# Designing a minibinder against malate dehydrogenase

The target was malate dehydrogenase from Pseudoduganella aquatica.

Target sequence: MDTPPLPASGQGNVEHLDFLRNLLLNFHQFAMQLRHRHGQRDPVTIEDEYDVQDLLHALLRLKFTDIRPEEYVPSYASKCSRTDFYLPALKTFIEVKKTRDTLRTKELSDQLIIDITRYRAHPGCSRLICFVYDPDGLIQNPAGIESDLNSDSDGFEVLVVIQPQR

Starting binder: WTTFNSSSAELYKQFAKARPAIARYIQYPRKRRKQRKKRKKGKKNDDDDDDDVDFIIILRRIRRAARQ

Modelled complex:
Amino acid sequence: MDTPPLPASGQGNVEHLDFLRNLLLNFHQFAMQLRHRHGQRDPVTIEDEYDVQDLLHALLRLKFTDIRPEEYVPSYASKCSRTDFYLPALKTFIEVKKTRDTLRTKELSDQLIIDITRYRAHPGCSRLICFVYDPDGLIQNPAGIESDLNSDSDGFEVLVVIQPQR
Amino acid sequence: WTTFNSSSAELYKQFAKARPAIARYIQYPRKRRKQRKKRKKGKKNDDDDDDDVDFIIILRRIRRAARQ
Repeated sequence: MDTPPLPASGQGNVEHLDFLRNLLLNFHQFAMQLRHRHGQRDPVTIEDEYDVQDLLHALLRLKFTDIRPEEYVPSYASKCSRTDFYLPALKTFIEVKKTRDTLRTKELSDQLIIDITRYRAHPGCSRLICFVYDPDGLIQNPAGIESDLNSDSDGFEVLVVIQPQR
Repeated sequence: WTTFNSSSAELYKQFAKARPAIARYIQYPRKRRKQRKKRKKGKKNDDDDDDDVDFIIILRRIRRAARQ
């Protein structure tokens, strides 16, 4: 079958995905700019995973109109779990992690594998992005984790994004 | 994830325009947003839901600023 003129990735999907990629890659810079908000003793600091979710939600609003936080995702058995975000425009689920003393390389890798397994079983999921915010550099080999876990097969794509990196 | 061009510059411009609204959104206490598991109540006239309305307004302002 000849490849049609329409790209396999789609024009709208490419532009929205490029925006999301740029957003995640610059997330730490946006967080730092909010911290330097002087004058009134009201700096915004990103201290825990919920702060990461809040900043990500606000940044997504720069481009996306349909953002579904806390969308239900069938988990195991009868339990329901909630995704951090679902973007229908990209058929993409986003899970957010922030590293801390008790969530370093080993614990993070274990949680990511659990998340990937859960979303792989979801019939409506085409892509899972796992965004890991690691401002304190607690992850030993972030590029290795990304390489080990990233995949695109069987109609399900996994993108692990650990930021910032050096 | 290697392509950067004028879209990164545009992203920073959009962020700068929306920065006051983004800061306000994040500064709201997360306890109020998370503890109020009332999204499924179906009631829009809860007595103490003014904060939820403010969040919706702030989110709309972020989107509007990005579109300017």

Every structure and outcome here was predicted, and no binding was measured.

## The first helix and the target surface around F30

The first candidate was W1F/L11R/R63Q. In the binder, W1 lay against target R21 and L159, L11 against target F19, N22, L23 and F30, and R63 against target T65. The candidate ranked far worse, and the starting design remained the baseline. No reliable bound arrangement emerged. Forcing a charge into the largely hydrophobic site of L11 was a plausible cause, though the swaps were not separated.

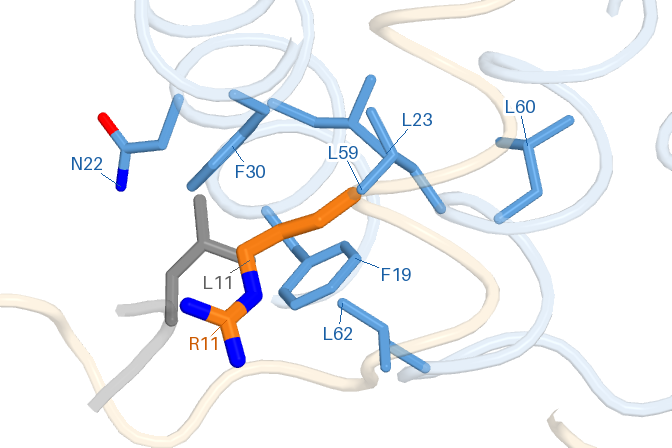
L11R laid onto the earlier pose near target F19, L23 and F30, with the old side chain gray, the new one orange and target residues blue. These views use one predicted model apiece and draw its polar contacts as dashes; the text counts only contacts that most of the models share.

Next came T2R/R19M/P29R. Binder T2 grazed target R21, R19 touched target Q33 and hydrogen-bonded to its backbone, and P29 had no lasting partner. The predicted effect was strongly positive, and all these swaps entered the baseline. R2 only skimmed the target, but M19 lay along target Q33, L34 and R37. Binder R29 formed a salt bridge with target D54, and binder R33 gained one with D51. Removing a positive charge near target R37 and adding one by the acidic patch could both have helped.

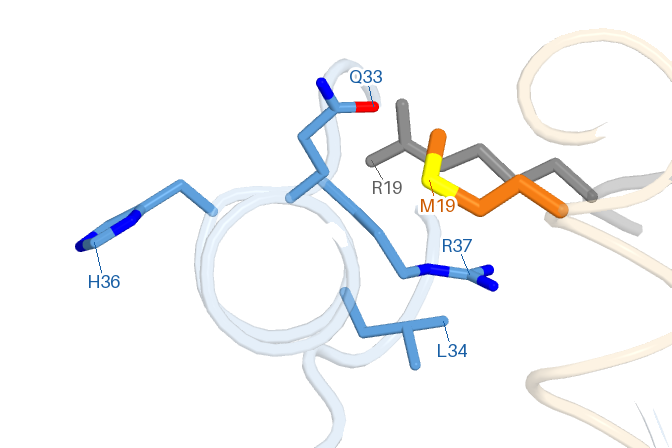
R19M beside target Q33, L34 and R37.

In S8V/Y12F, binder S8 had brushed target N22 and N26, while Y12 had hydrogen-bonded to N26 and rested on N26, Q29 and F30. The ranking hardly moved, so the baseline stayed. V8 met target N22, and F12 kept the ring contacts without the hydrogen bond, suggesting that the hydroxyl added little.

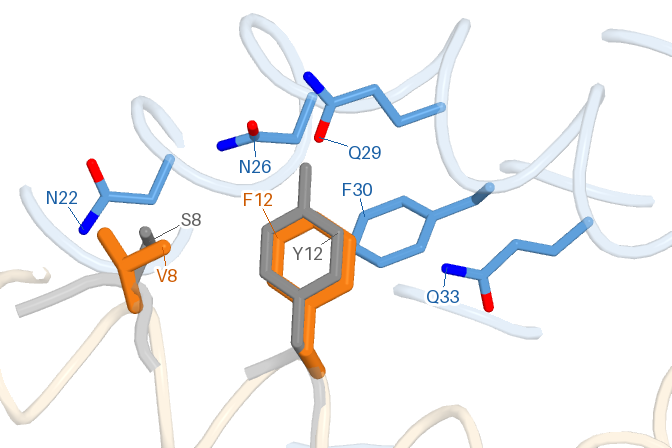
Y12F and S8V with target N22, N26, Q29 and F30.

## The second helix and the middle of the interface

I56E/R63H changed binder I56, which had no regular contact, and R63, now hydrogen-bonded to the backbone of target F64. This candidate came out ahead in the prediction and became the baseline. E56 paired with target R61, while H63 hydrogen-bonded to the R61 backbone and nestled against R61 and T65. Binder R67 also reached the backbone of target L62. An acid and a compact, mostly neutral ring probably suited this basic stretch, though their shares were unclear.

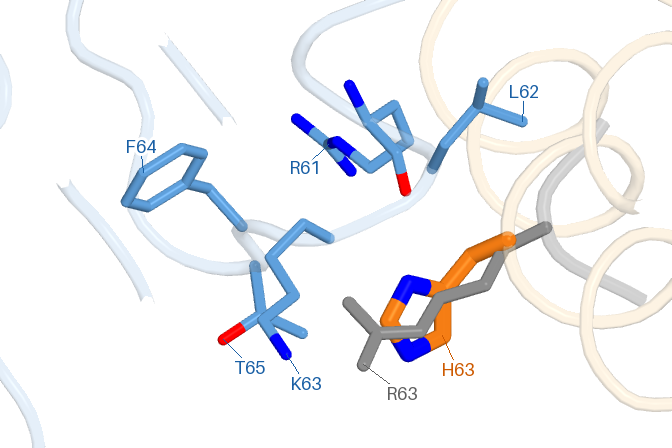
R63H alongside target R61, F64 and T65.

The next candidate, I26L/D52H, altered binder I26, seated on target V44, D54 and L55, and D52, which lay clear of the target. It came out level in the prediction and was not kept. L26 held the same partners and H52 found none, so either aliphatic shape seemed to fit position 26.

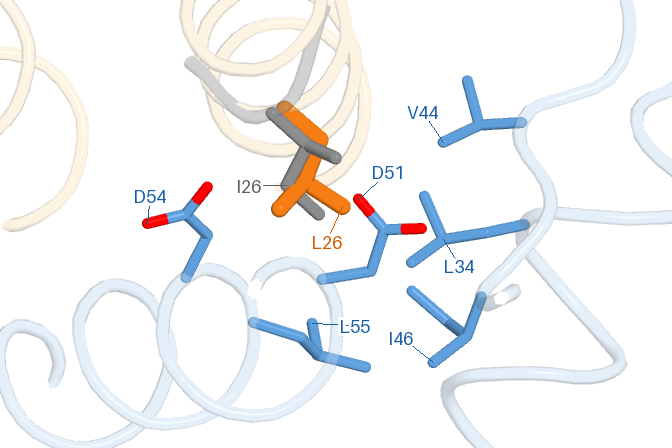
I26L among target V44, D54 and L55.

Before A16E/A23I, binder A16 had no consistent partner and A23 touched target R37. The predicted effect was neutral, leaving the baseline in place. E16 stayed free, and I23 reached target L34 and Q40. Binder M19 lost target Q33 and I22 lost L34, so the extra bulk may simply have traded contacts.

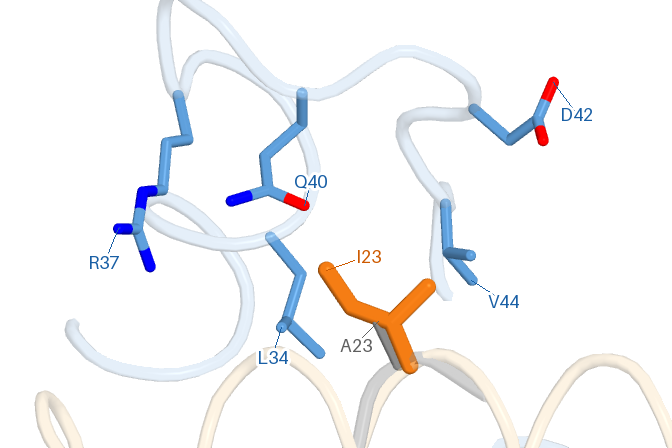
A23I near target L34, R37 and Q40.

N5L/I22L/R33H followed. Binder N5 skimmed target D18 and N22, I22 sat against target L34 and A58, and R33 leaned on target Y50 while forming salt bridges to D51 and D54. The candidate ranked about the same and was set aside. L5 made no stable contact, and L22 kept the isoleucine's partners. H33 retained Y50 and hydrogen-bonded to D54. Its lost salt bridges were perhaps affordable because binder R29 and R30 also served that patch.

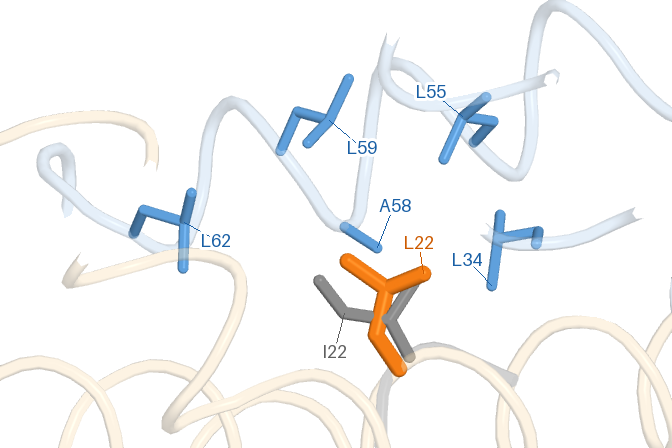
I22L with target L34, L55 and A58.

## The chain ends and the rim

W1I/Q27E replaced binder W1, which covered target R21, L25 and L159, and Q27, which touched target V44. It was neither a better nor a poorer predicted binder, and the baseline held. I1 let go of the target, while E27 kept V44 and added a salt bridge to target R37. Either the effects cancelled or neither mattered much.

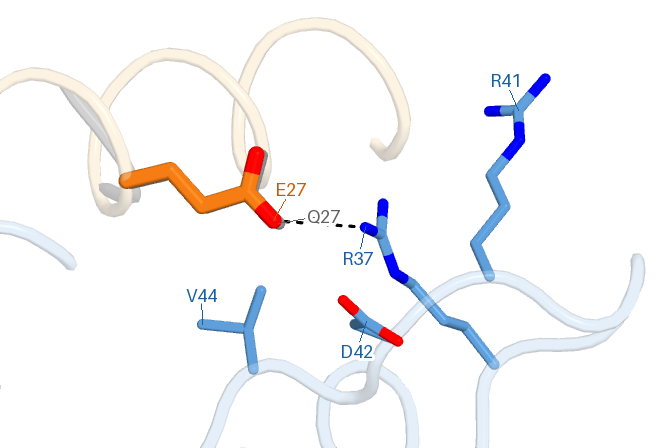
Q27E beside target R37 and V44.

In S7N/A66M, binder S7 had grazed target N22 and A66 had rested on target L62. The predicted effect was negative, and the swaps were dropped. N7 still only grazed N22. M66 reached target L62 and K63, but the binder lost its E56 salt bridge and R67 hydrogen bond. The longer side chain may have nudged the second helix out of position.

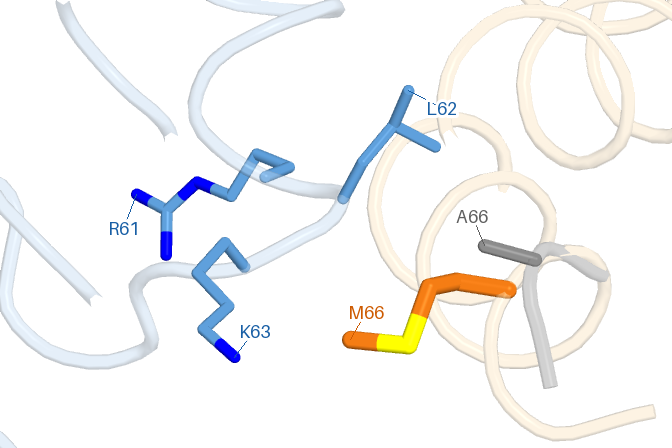
A66M near target R61, L62 and K63.

R2M/D52S took out binder R2, in faint contact with target L25 and Q165, and the unengaged D52. The ranking was essentially unchanged, as was the baseline. M2 found target D18 and S52 remained free, consistent with the arginine at position 2 contributing little.

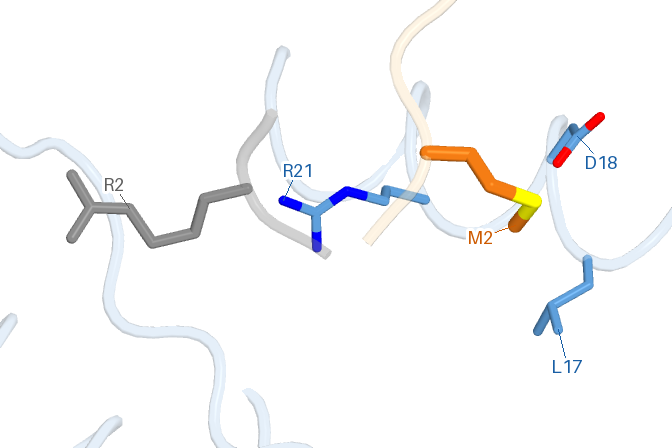
R2M near target D18 and R21, with the old binder laid onto the new pose.

## The target helices around L34 and H57

The candidate F15L/Y25H changed binder F15, lodged among target F30, Q33, L34 and L59, and Y25, which lay on target D54 and H57 and hydrogen-bonded to H57. It was a much poorer predicted binder and was discarded. L15 retained only F30. H25 left H57 for target D54 and A58, hydrogen-bonding to the D54 backbone, and the binder's E56 salt bridge disappeared. Leucine probably underfilled the hydrophobic hollow, although the smaller ring at 25 could have shared the blame.

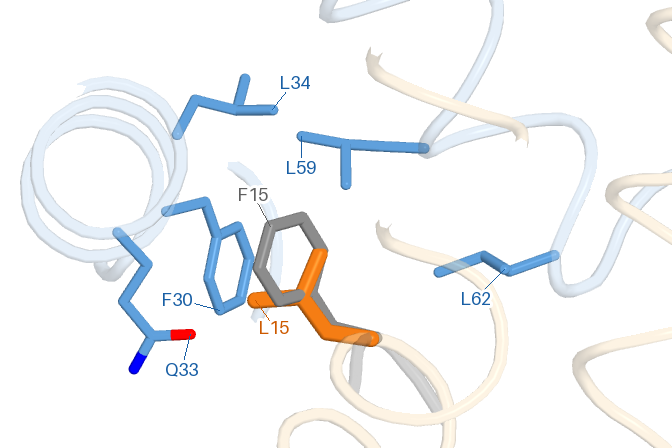
F15L among target F30, Q33, L34 and L59.

R29I/H63F removed binder R29, the salt-bridge partner of target D54, and H63, which touched target R61 and T65 and hydrogen-bonded to the R61 backbone. This pair came out far behind in the prediction, so the baseline stood. I29 still touched D54 and F63 spread across target R61, L62, K63 and T65, but both polar bonds were gone. Broader nonpolar contact apparently could not replace them; which loss weighed more was unresolved.

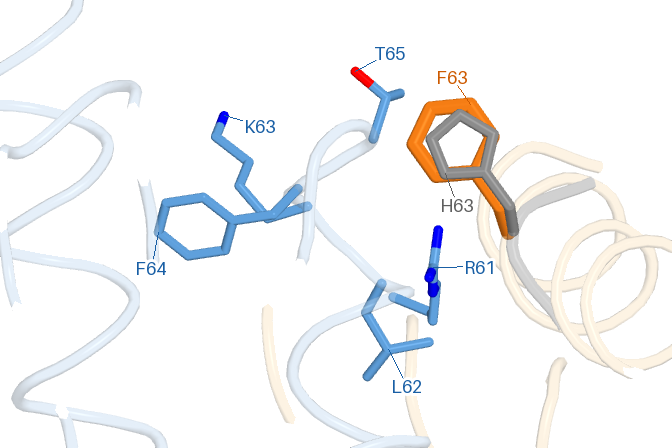
H63F against target R61, L62, K63 and T65.

F15L/I22L again replaced the binder ring lying among target F30, Q33, L34 and L59, along with I22, next to target L34 and A58. It ranked far worse and was not adopted. L15 touched target F30, L59 and L62 but missed Q33 and L34. L22 made only glancing contacts, and binder Y25 lost its hydrogen bond to target H57. Since I22L had been tolerated in another combination, losing the phenylalanine was the likelier cause.

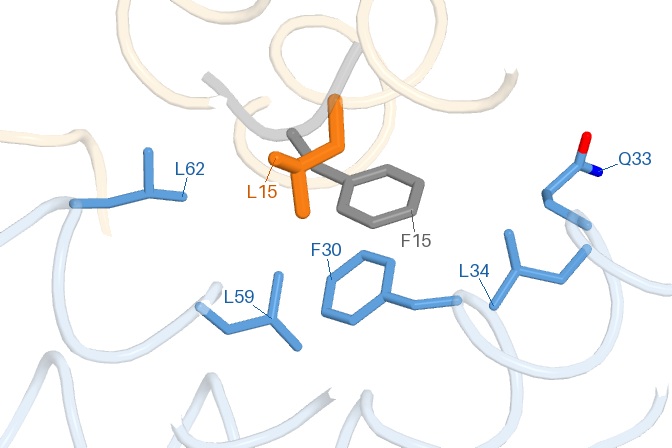
F15L with target F30, L34, L59 and L62.

## The flanks and their neighbouring helix positions

F4Y/D46A involved binder residues that both lacked a persistent target partner. The predicted effect was negligible, and the baseline was retained. Neither Y4 nor A46 engaged the target, which probably explained the indifference.

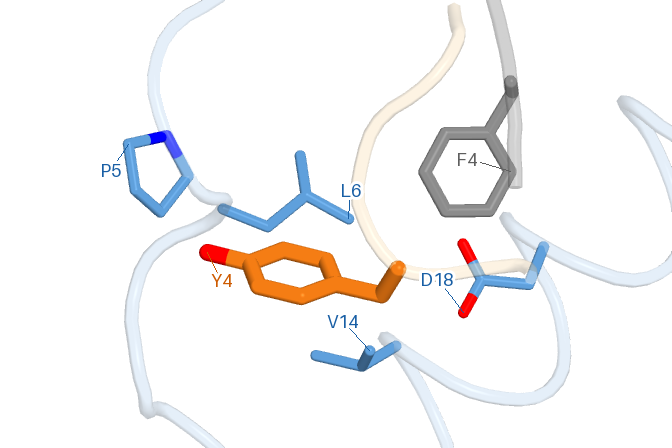
F4Y near target P5, L6, V14 and D18, with the old binder laid onto the new pose.

In N5K/I22P/E56V, binder N5 had brushed target D18 and N22, I22 had met target L34 and A58, and E56 had paired with target R61. The predicted effect was strongly negative, and nothing was carried forward. The binder could not be placed on the target with confidence. Proline lacks the backbone NH that a helix needs and may have disrupted the first helix, while valine could not have kept the salt bridge.

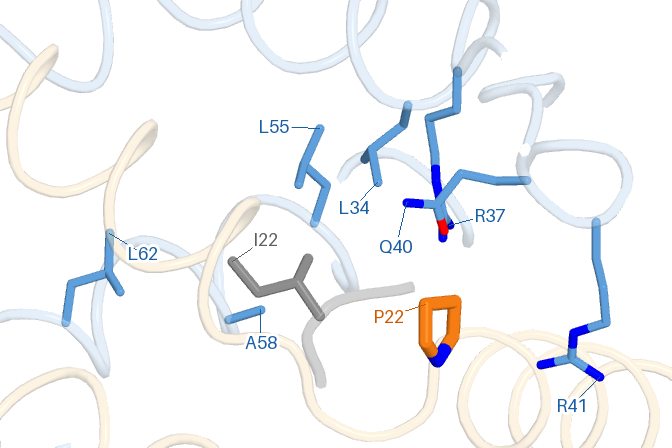
I22P laid onto the earlier pose near target L34, L55 and A58.

A18L/Q27R/A66M changed binder A18, just within reach of target L62, Q27, on target V44, and A66, on L62. The candidate came out behind in the prediction and was dropped. L18 still barely reached L62, R27 kept V44 and hydrogen-bonded to the backbone of target D42, and M66 stayed on L62. As in the earlier A66M candidate, the binder's E56 salt bridge vanished, pointing to methionine's bulk without isolating it.

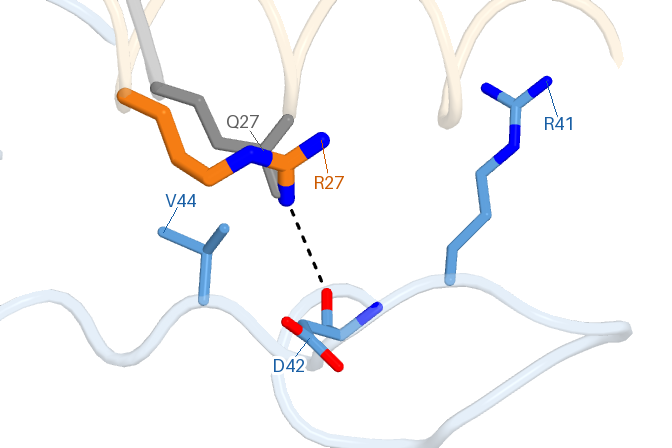
Q27R beside target R41, D42 and V44.

Y12N/A23W replaced binder Y12, with its hydrogen bond to target N26 and ring against N26, Q29 and F30, and A23, next to target R37. It ranked level with the baseline, which was kept. N12 only grazed F30. W23 lay on target R41 and V44 and hydrogen-bonded to the D42 backbone, while binder M19 and P20 also reached that loop. These gains may have offset the missing tyrosine and the contacts lost by binder M19, I22 and I26.

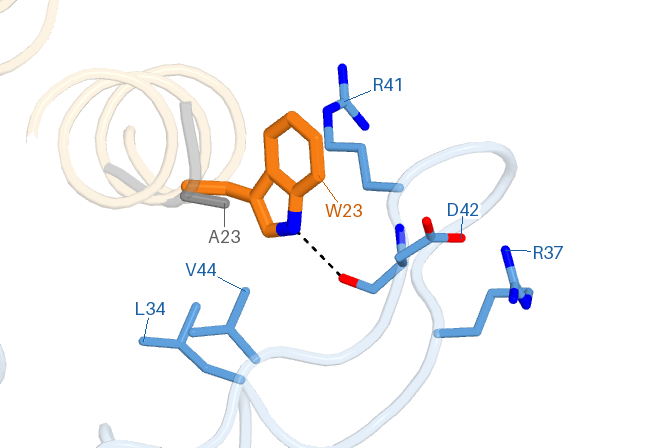
A23W against target R41, D42 and V44.

## The second helix near target R61

For S7D/E56D/L59F, binder S7 had skimmed target N22, E56 had bridged to target R61, and L59 had rested on target H57 and R61. The prediction was a tie, and the baseline stayed. D7 still skimmed N22, F59 kept the leucine's partners, and the shorter D56 lost the salt bridge. That bridge thus seemed dispensable, at least alongside the larger ring.

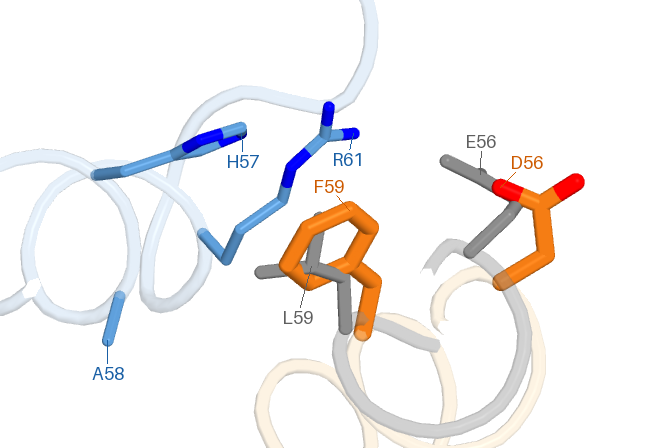
L59F and E56D near target H57, A58 and R61.

R2E/H63R changed binder R2, loosely touching target L25 and Q165, and H63, set against target R61 and T65 with a hydrogen bond to the R61 backbone. It was a poorer predicted binder and was not kept. E2 brushed L25, and R63 only skirted target R61, F64 and T65. The backbone hydrogen bonds from binder positions 63 and 67 both disappeared. This fitted a preference for histidine at 63, though the charge reversal at 2 might also have contributed.

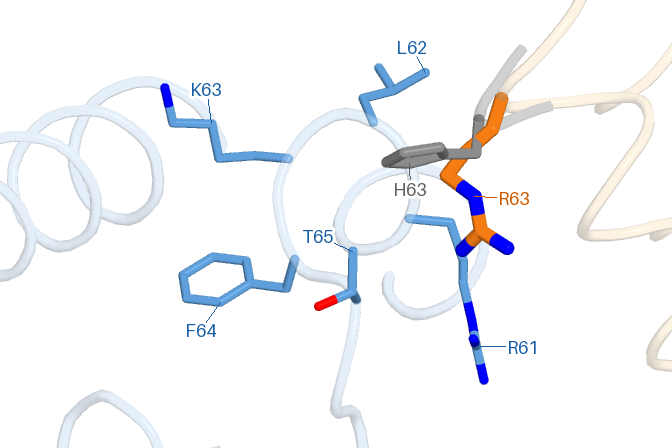
H63R alongside target R61, F64 and T65.

## What the predictions favored for this target

The best design carried T2R/R19M/P29R/I56E/R63H and ranked far better than the start.

Final binder: WRTFNSSSAELYKQFAKAMPAIARYIQYRRKRRKQRKKRKKGKKNDDDDDDDVDFEIILRRIHRAARQ

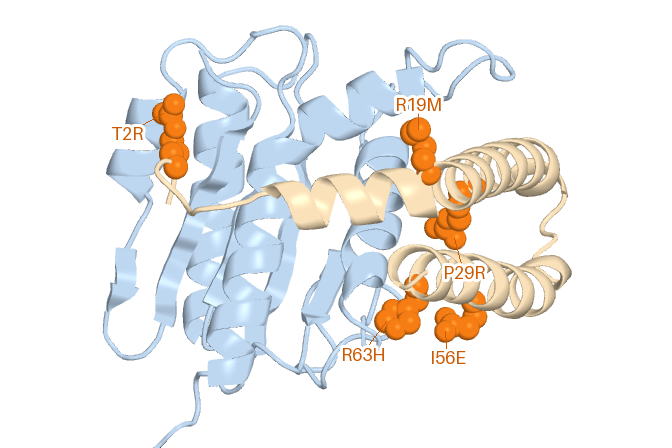
The final complex, with the target pale blue, the binder pale orange and side chains that differ from the start as orange spheres.

The predictions favored a hydrophobic face on the binder's first helix: L11 against target F19, L23 and F30, a full aromatic ring at 15 among target F30, L34 and L59, and isoleucine or leucine at 22 and 26. Methionine at 19 accompanied the largest gain, as did arginine at 29, which joined binder R30 and R33 at target D51 and D54. Binder Y25 linked that patch to target H57.

On the second helix, the predictions favored histidine at 63, hydrogen-bonded to the target R61 backbone, and a small residue at 66. The salt bridge from binder E56 looked optional, and binder positions 4, 8, 16, 23, 46 and 52 tolerated the swaps tried.

Swaps to avoid, with the caveat that each was tested only in combination, were a charge at 11, a smaller side chain at 15, proline at 22, methionine at 66, and nonpolar replacements for the polar bonds at 29 and 63.